A site built largely from leucines, isoleucines and glycines, with lysine and arginine among them, poses a double problem: a binder must bury nonpolar surface without stranding charged groups away from water. Here the site belongs to a norsolorinic acid reductase-like protein from sordariomyceta, and the binder is a nanobody. All structures and outcomes below are computed predictions, with no laboratory measurement behind them.

Target sequence, possibly a single domain: MTSTIVLISGANRGLGKGLLELYLAKPDHIVIAANRDPENAASKALAKLPTGSGSRLIVVKVDASIETDALEAVKTLTSQGIDHIDIVIANAGVSYAWPKVSELKIEDLQGHLVPNVFGVVWLYQATLPLLLKAERPKFATIGSTSGCLEVSCSSRERWYWVLFMIADFKQ

Starting nanobody: EVQLVESGGGLVQPGGSLRLSCVGSGRGFDPLFMGWYRQAPGQEPEFLARIFLNGSIEYADSVKGRFTISRDLAKSTVYLQMDYLKPEDTAVYYCNALLVDTWEEAWGQGTQVTVSS

Folding the sequences together gives this model.
């Protein structure tokens, strides 16, 4: 009877947008796009997506490289009447190059670690109070081979789906 | 209830080809990805290939260049084209999918591939 509430970071393109489209087309879903720039063309185009019966889209700002954005987004969502979140999908990341390890610069490494690792933790921490109010909460992260720092690290060995299943936390 | 059904397995000579198919059906069949694994007797399952919702593809190094994954979205079907088959490719081949409603993997029952002279 109540809507399923799904928050997806990095939802304006690529795999995140595909997930958003899939959930938004389902009936009785509130789908939250947590995008780096809610006002860009890609984010605004989300309003025209096919939307299932009783479903709706909310767009909020979350830049995975900014520590405070996730908490501010949760405050915004709460002010709009969101009192729980059933599923959080941490999909935000940055475009990257794959230099050899011998050529890796620290600022490039930091540029990947902050959004891809710290941003996931910040999103988890900010959304946890709303996840704990859900009956069967899920927190999922989508990893990629671009997070592997070793030159020999192949895509198959690092394309693990790292899922944090909050349901076991509530035992 | 989600079901995955593989087909296309069989006996083939070394150097030959096979095309496997996997059809997904049922309530809640909304995959983030669909893919293929194989398991020979007494061994751990081996990842081969998967195709994601956005069309991106991942291959295991052991089969890259010989195996090709593809899909037909209208038929809810994923394919594995296997070329230049070797006796070492003998195994039960499984289809899997990660379902976005549950964030759990669904598995098919497997199809036998035997490469033997």
């Amino acid at each position: 009877m109540t809507s399923t509430i799904v928050l997806i970071s990095g939802a304006n393109r690529g795999l995140g947008k595909g997930l958003l489209e899939l959930y938004l087309a389902k009936p009785d879903h509130i789908v939250i796009a947590a995008n780096r720039d809610p006002e860009n063309a890609a984010s605004k185009a989300l309003a025209k997506l096919p939307t299932g019966s009783g479903s709706r889209l909310i767009v909020v700002k979350v830049d995975a490289s900014i520590e405070t954005d996730a908490l501010e987004a949760v405050k915004t969502l709460t002010s709009q009447g969101i009192d729980h979140i059933d599923i959080v999908i941490a999909n935000a990341g940055v475009s990257y190059a794959w230099p050899k390890v011998s050529e890796l610069k620290i600022e490039d490494l930091q540029g990947h670690l902050v959004p891809n690792v710290f941003g996931v933790v910040w999103l988890y921490q900010a959304t946890l109070p709303l996840l704990l109010k859900a009956e069967r909460p899920k927190f999922a992260t989508i990893g990629s081979t671009s997070g592997c720092l070793e030159v020999s690290c192949s895509s198959r060995e690092r394309w693990y789906w790292v899922l944090f299943m909050i349901a076991d936390f509530k035992q | 209830e989600v079901q995955l059904v593989e087909s296309g397995g069989g006996l083939v000579q070394p150097g030959g080809s096979l095309r496997l198919s996997c059809v997904g059906s049922g309530r809640g069949f909304d995959p983030l990805f669909m893919g293929w694994y194989r398991q020979a007797p007494g061994q751990e399952p081996e990842f081969l290939a998967r195709i994601f919702l956005n069309g991106s593809i991942e291959y295991a190094d052991s089969v890259k260049g010989r195996f090709t994954i593809s899909r037909d979205l209208a038929k809810s079907t994923v394919y594995l084209q296997m070329d230049y088959l070797k006796p070492e490719d003998t195994a039960v081949y499984y289809c899997n999918a990660l379902l976005v409603d549950t964030w759990e993997e669904a598995w098919g029952q497997g199809t036998q591939v035997t490469v033997s002279s």

Residues are numbered sequentially along each chain, without an antibody numbering scheme. At the start, the binder's CDR1 and CDR2 loops lie against the target's helical Leu15, Gly18, Leu19 and Leu22, while CDR3 extends from Tyr23 to the strand residues Ile89 and Ala140. Every mutation is in the binder, and each candidate is compared with the parent sequence, the best design so far.

The first candidate, Leu32Ile + Phe52Trp, comes out ahead in the prediction. In CDR1, Ile32 keeps the contact with target Leu19 but gives up Leu15. In CDR2, Trp52 stays on target Leu15 and exchanges Trp161 for Val162. As the pose shifts, binder Trp103 reaches target Ile87 and Val162, and binder Glu104 pairs with target Lys138. The larger indole may cover the nonpolar surface better, though neither mutation is tested alone. Both enter the parent sequence.

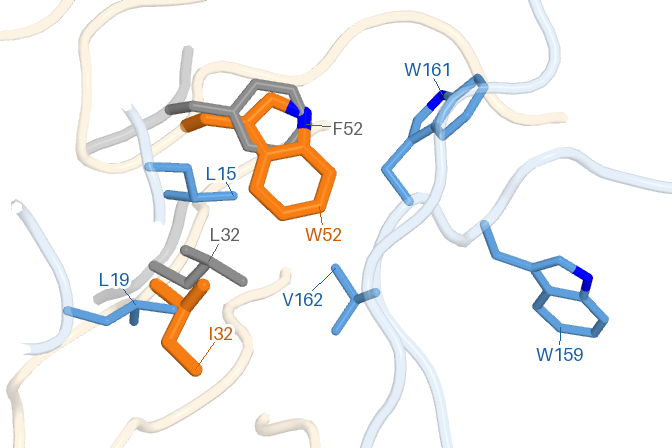
Leu32Ile + Phe52Trp, with old side chains gray, new ones orange and target residues, including Leu15, Leu19 and Val162, blue. Throughout, dashed lines are the polar contacts of just the one model drawn; the text follows the consensus of the predictions, so the two can differ.

Asp30Asn, in CDR1, is expected to reduce affinity. The amide still rests on target Leu22, but the salt bridge to Lys26 disappears and the pose moves. Since the two side chains are nearly the same size, the lost charge is the likely cause.

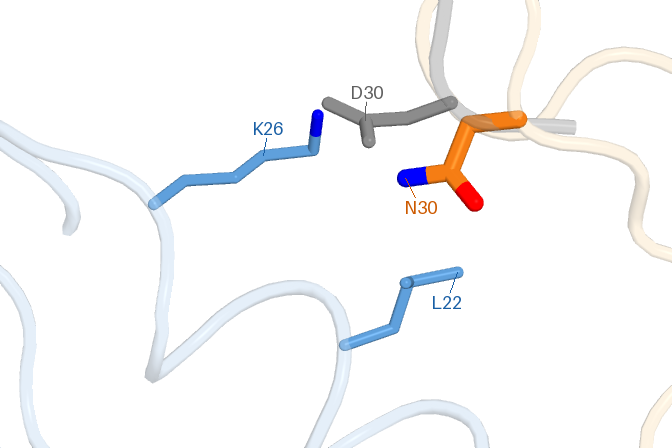
Asp30Asn beside target Leu22 and Lys26.

Leu98Pro + Val100Thr, both in CDR3, falls far behind in the prediction, and the binder can no longer be placed reliably. In the parent, Leu98 touches target Val162, while Val100 lies against target Leu22 and Tyr23 and hydrogen-bonds to the latter through its backbone. Proline restricts the backbone and threonine brings a hydroxyl to a nonpolar contact, so either could be responsible.

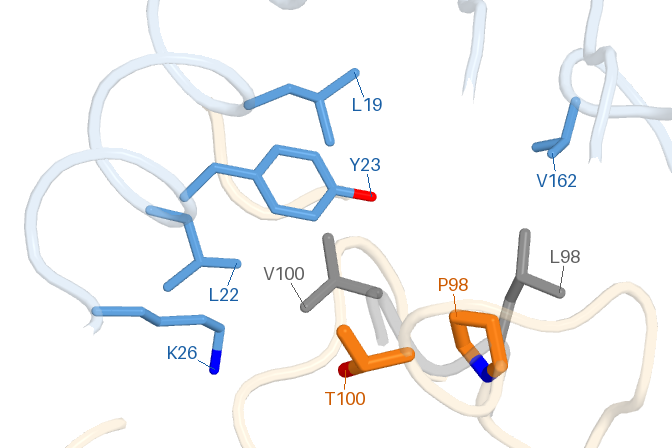
Leu98Pro + Val100Thr laid onto the parent's pose, with target Leu22, Tyr23 and Val162.

With Phe33Leu, in CDR1, the candidate comes out behind in the prediction. The phenyl ring touches target Val162, whereas leucine finds no lasting partner. Binder Trp103 also leaves Val162 in the altered pose, gaining target Leu19. The ring probably supplies reach that leucine lacks.

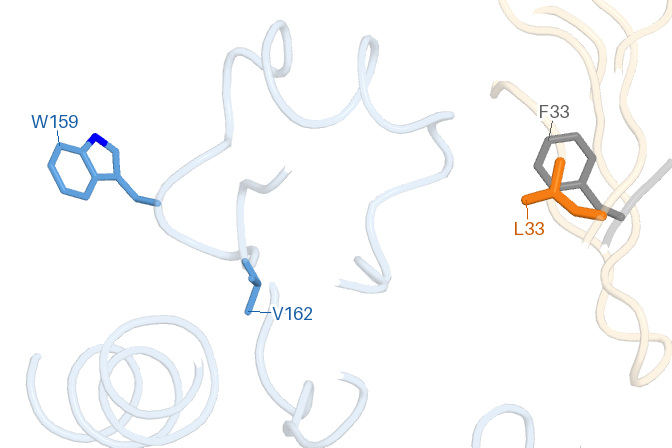
Phe33Leu near target Trp159 and Val162.

Leu98Ala is expected to reduce affinity sharply, and it yields no dependable model of the complex. A methyl group is unlikely to reach target Val162 as leucine does, but so large an effect suggests that Leu98 may also support the shape of CDR3.

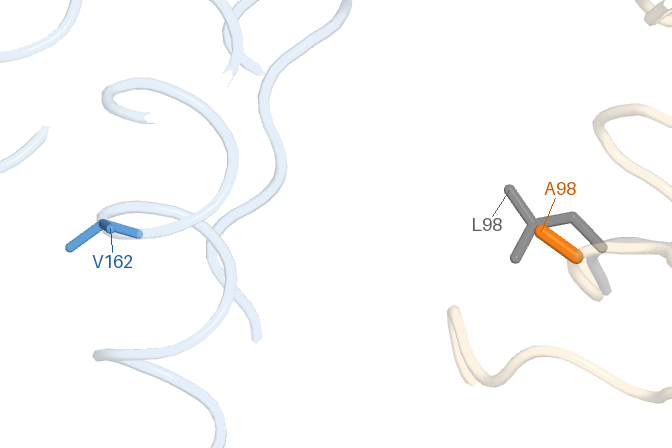
Leu98Ala near target Val162.

Leu53Val + Asn54Asp, in CDR2, comes out far ahead in the prediction. Val53 remains over target Gly18 and trades Leu19 for Leu22. Asn54 merely rests on target Leu15, but Asp54 also meets Gly14 and hydrogen-bonds to the Leu15 backbone. Glycines leave a helix open to close approach, and a carboxylate is a good acceptor for an exposed backbone NH, which may explain the gain. In the shifted pose, binder Trp103 exchanges target Ile87 for Lys138, binder Asp30 leaves target Leu22, and the Glu104 salt bridge is lost. The pair is carried forward, with the credit undivided.

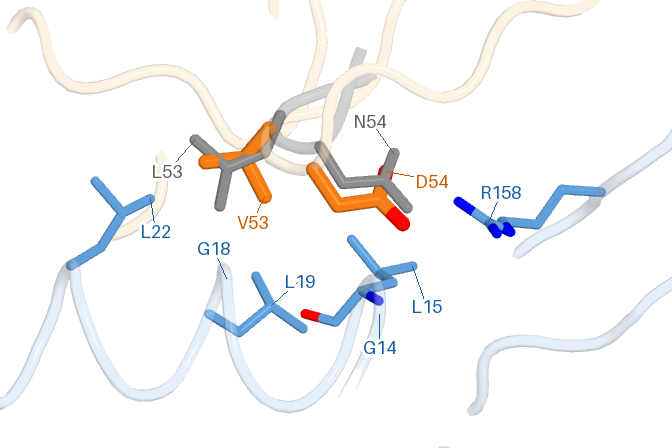
Leu53Val + Asn54Asp among target Gly14, Leu15, Gly18, Leu19 and Leu22.

For Ile32Leu + Asp54Asn, which restores the starting residue at both positions, the expected result is a steep drop in affinity. No trustworthy pose emerges to replace the one in which Ile32 meets target Leu19 and Asp54 bonds to the target backbone. At least one of these residues evidently matters in the present parent.

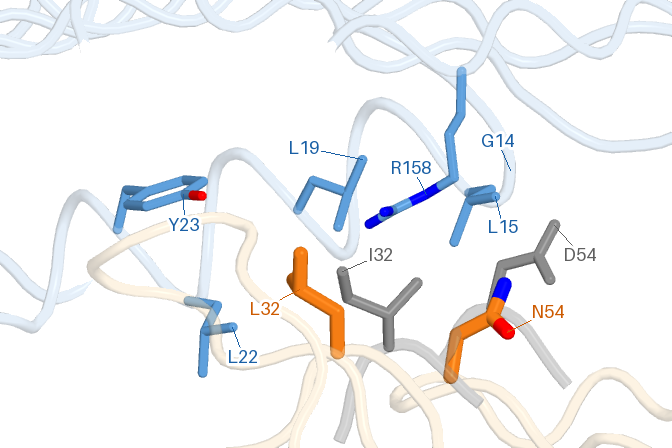
Ile32Leu + Asp54Asn with target Gly14, Leu15 and Leu19.

Ser56Tyr, in CDR2, is expected to enhance affinity. Serine hydrogen-bonds to target Arg158, while tyrosine makes no persistent contact with the target, so the contacts do not explain the gain. Tyr56 joins the parent sequence.

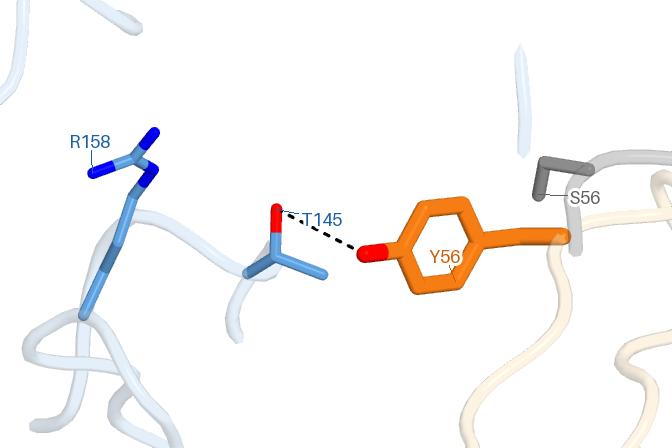
Ser56Tyr near target Thr145 and Arg158.

The prediction puts Asp54Thr + Leu98Val far behind. Thr54 touches target Gly18 in place of Gly14 and Leu15, and the backbone hydrogen bond is gone. Position 98, by now without a regular target contact, gains none as valine. The binder settles differently: Ile32, Trp52 and Tyr56 pick up target Tyr23, Leu19 and Leu15, respectively, while Val53 loses target Gly18 and Trp103 loses target Ile142. The new packing apparently cannot make up for what either mutation removes.

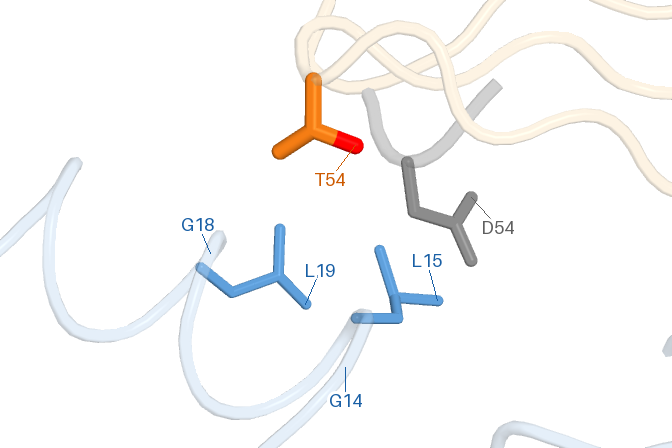
Asp54Thr with target Gly14, Leu15, Gly18 and Leu19.

A large reduction in affinity is expected from Glu58Met + Asp101Leu. In CDR2, Glu58 lies against target Arg156, whereas methionine moves to Glu157 and Arg158. In CDR3, Leu101 still touches target Lys26 but cannot form the salt bridge that aspartate does. Each mutation removes a negative charge beside a positive one, a plausible cost that cannot be divided between them.

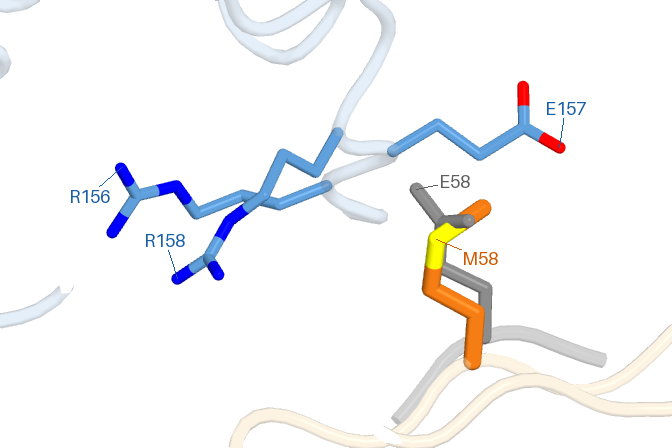
Glu58Met beside target Arg156, Glu157 and Arg158.

Tyr56Arg comes out far behind in the prediction. Where tyrosine has no regular partner, arginine only grazes target Leu15, and the pose shifts. A positive charge near target Arg158 might be unfavorable, but the contacts offer no clear explanation.

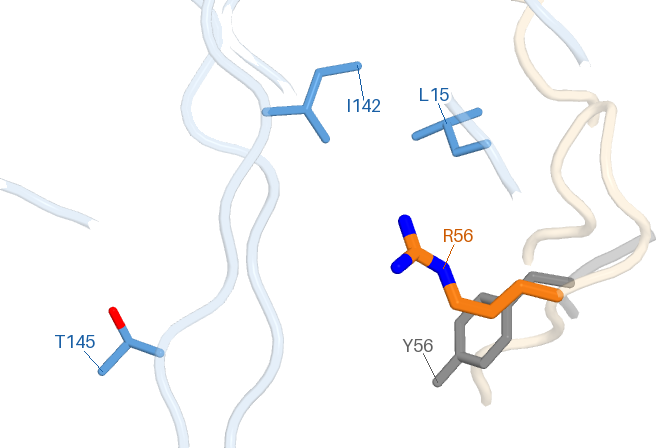
Tyr56Arg with target Leu15, Ile142 and Thr145.

Leu98Phe + Glu104Leu is expected to reduce affinity greatly. Neither CDR3 position holds a target contact before or after. Elsewhere, binder Asp30 gains packing against target Lys26, and binder Trp103 loses target Ile142. The effect may therefore be indirect, through the shape of the loop.

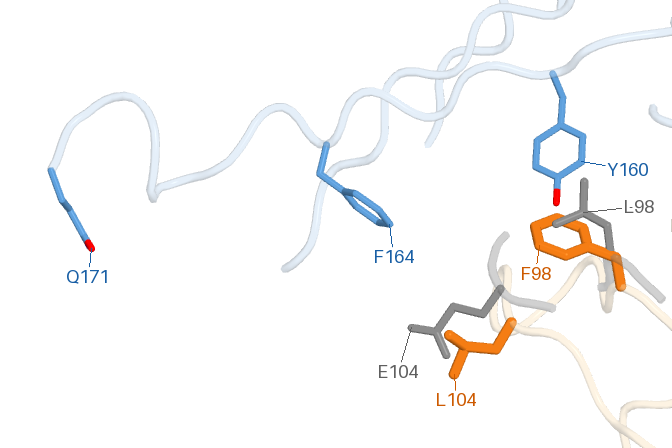
Leu98Phe + Glu104Leu near target Tyr160, Phe164 and Gln171.

Glu58Ile + Val100Glu also lands far behind in the prediction, with the binder's position left uncertain. Isoleucine removes the acid beside target Arg156, and glutamate puts a charge where valine meets target Leu22 and Tyr23. Either mismatch could account for the result.

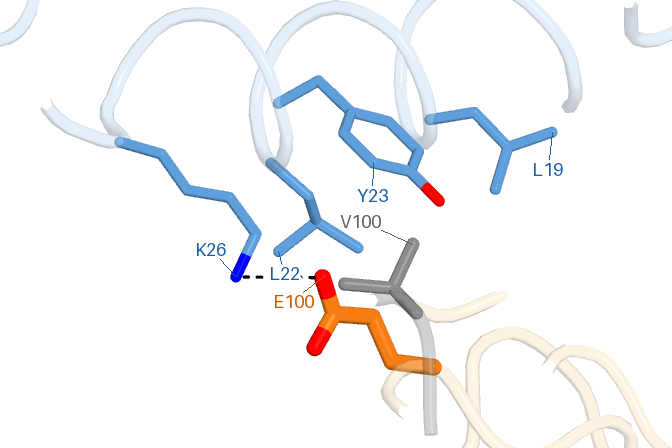
Val100Glu with target Leu19, Leu22, Tyr23 and Lys26.

With Asp54Leu + Tyr59His, expected affinity falls steeply and no convincing complex forms in the model. A leucine side chain cannot hydrogen-bond to the backbone of target Leu15 as Asp54 does. Binder Tyr59, in CDR2, has no regular target contact in the parent, but its replacement may still contribute.

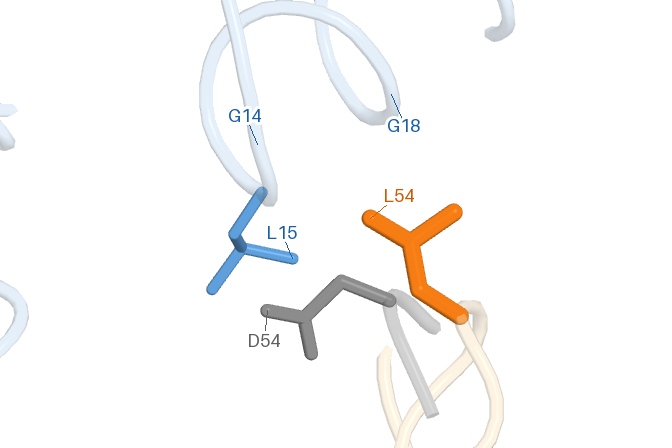
Asp54Leu with target Gly14, Leu15 and Gly18.

Leu98Ile comes out far behind in the prediction, even though isoleucine gains a contact with target Tyr160 that leucine lacks. Branching closer to the backbone may disturb CDR3. Every candidate that replaces Leu98, with a smaller, larger or isomeric residue, fares much worse, which suggests a need for leucine's particular shape.

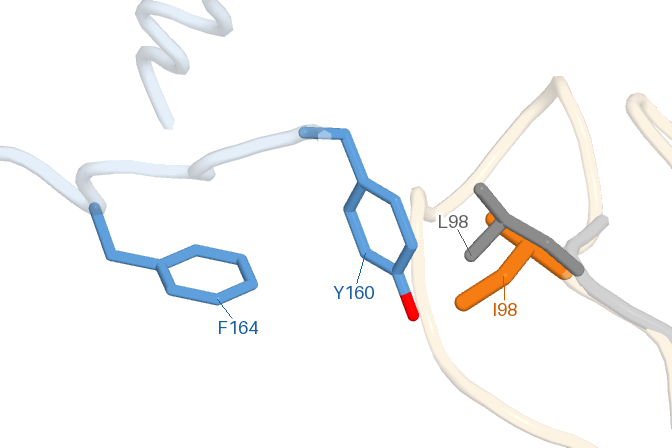
Leu98Ile near target Tyr160 and Phe164.

Tyr56Asp + Val100Phe is expected to reduce affinity severely and gives no well-defined pose. Aspartate removes the CDR2 ring, whose role is unexplained, and phenylalanine may be too bulky for valine's place against target Leu22 and Tyr23. Their effects cannot be separated.

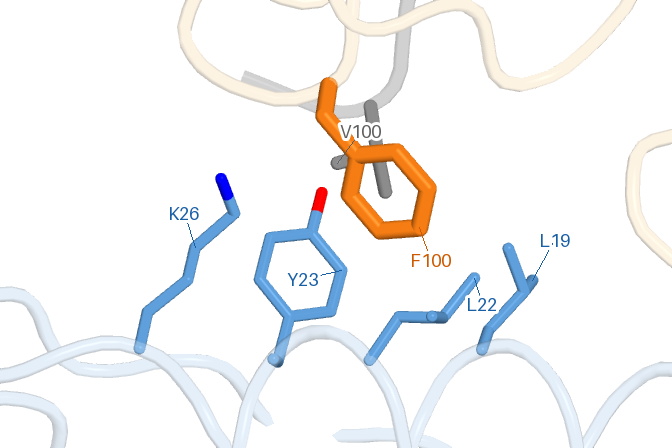
Val100Phe with target Leu19, Leu22, Tyr23 and Lys26.

The best design is thus Leu32Ile + Phe52Trp + Leu53Val + Asn54Asp + Ser56Tyr. It comes out far ahead of the starting nanobody in the prediction, with a confidently modelled interface.

Its sequence: EVQLVESGGGLVQPGGSLRLSCVGSGRGFDPIFMGWYRQAPGQEPEFLARIWVDGYIEYADSVKGRFTISRDLAKSTVYLQMDYLKPEDTAVYYCNALLVDTWEEAWGQGTQVTVSS

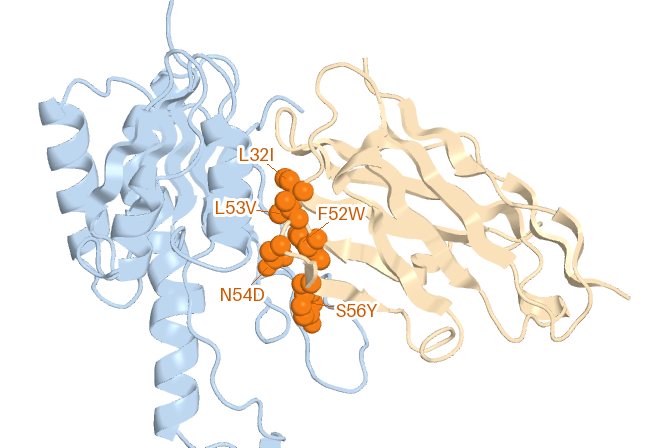
The whole final complex, with the target pale blue, the binder pale orange and side chains that differ from the start as orange spheres.

For this target, the predictions favor nonpolar side chains fitted along the helix: binder Ile32 on target Leu19, Trp52 on Leu15, Val53 on Gly18 and Leu22, and Val100 on Leu22 and Tyr23. Binder Trp103, never varied, hydrogen-bonds to target Tyr23 and covers the strand residues Ile89, Lys138, Ala140 and Ile142. Around this core they favor acids, with binder Asp54 at the backbone of target Leu15, Asp30 and Asp101 paired with target Lys26, and Glu58 beside target Arg156. Of these, only Asp30 is tested alone.

The predictions also favor keeping binder Phe33, Leu98 and Tyr56, although none holds a steady target contact in the final model. They argue against neutralizing the acids, placing arginine at position 56 or replacing Leu98 and, on the evidence of paired mutations only, against a polar, charged or bulky residue at position 100.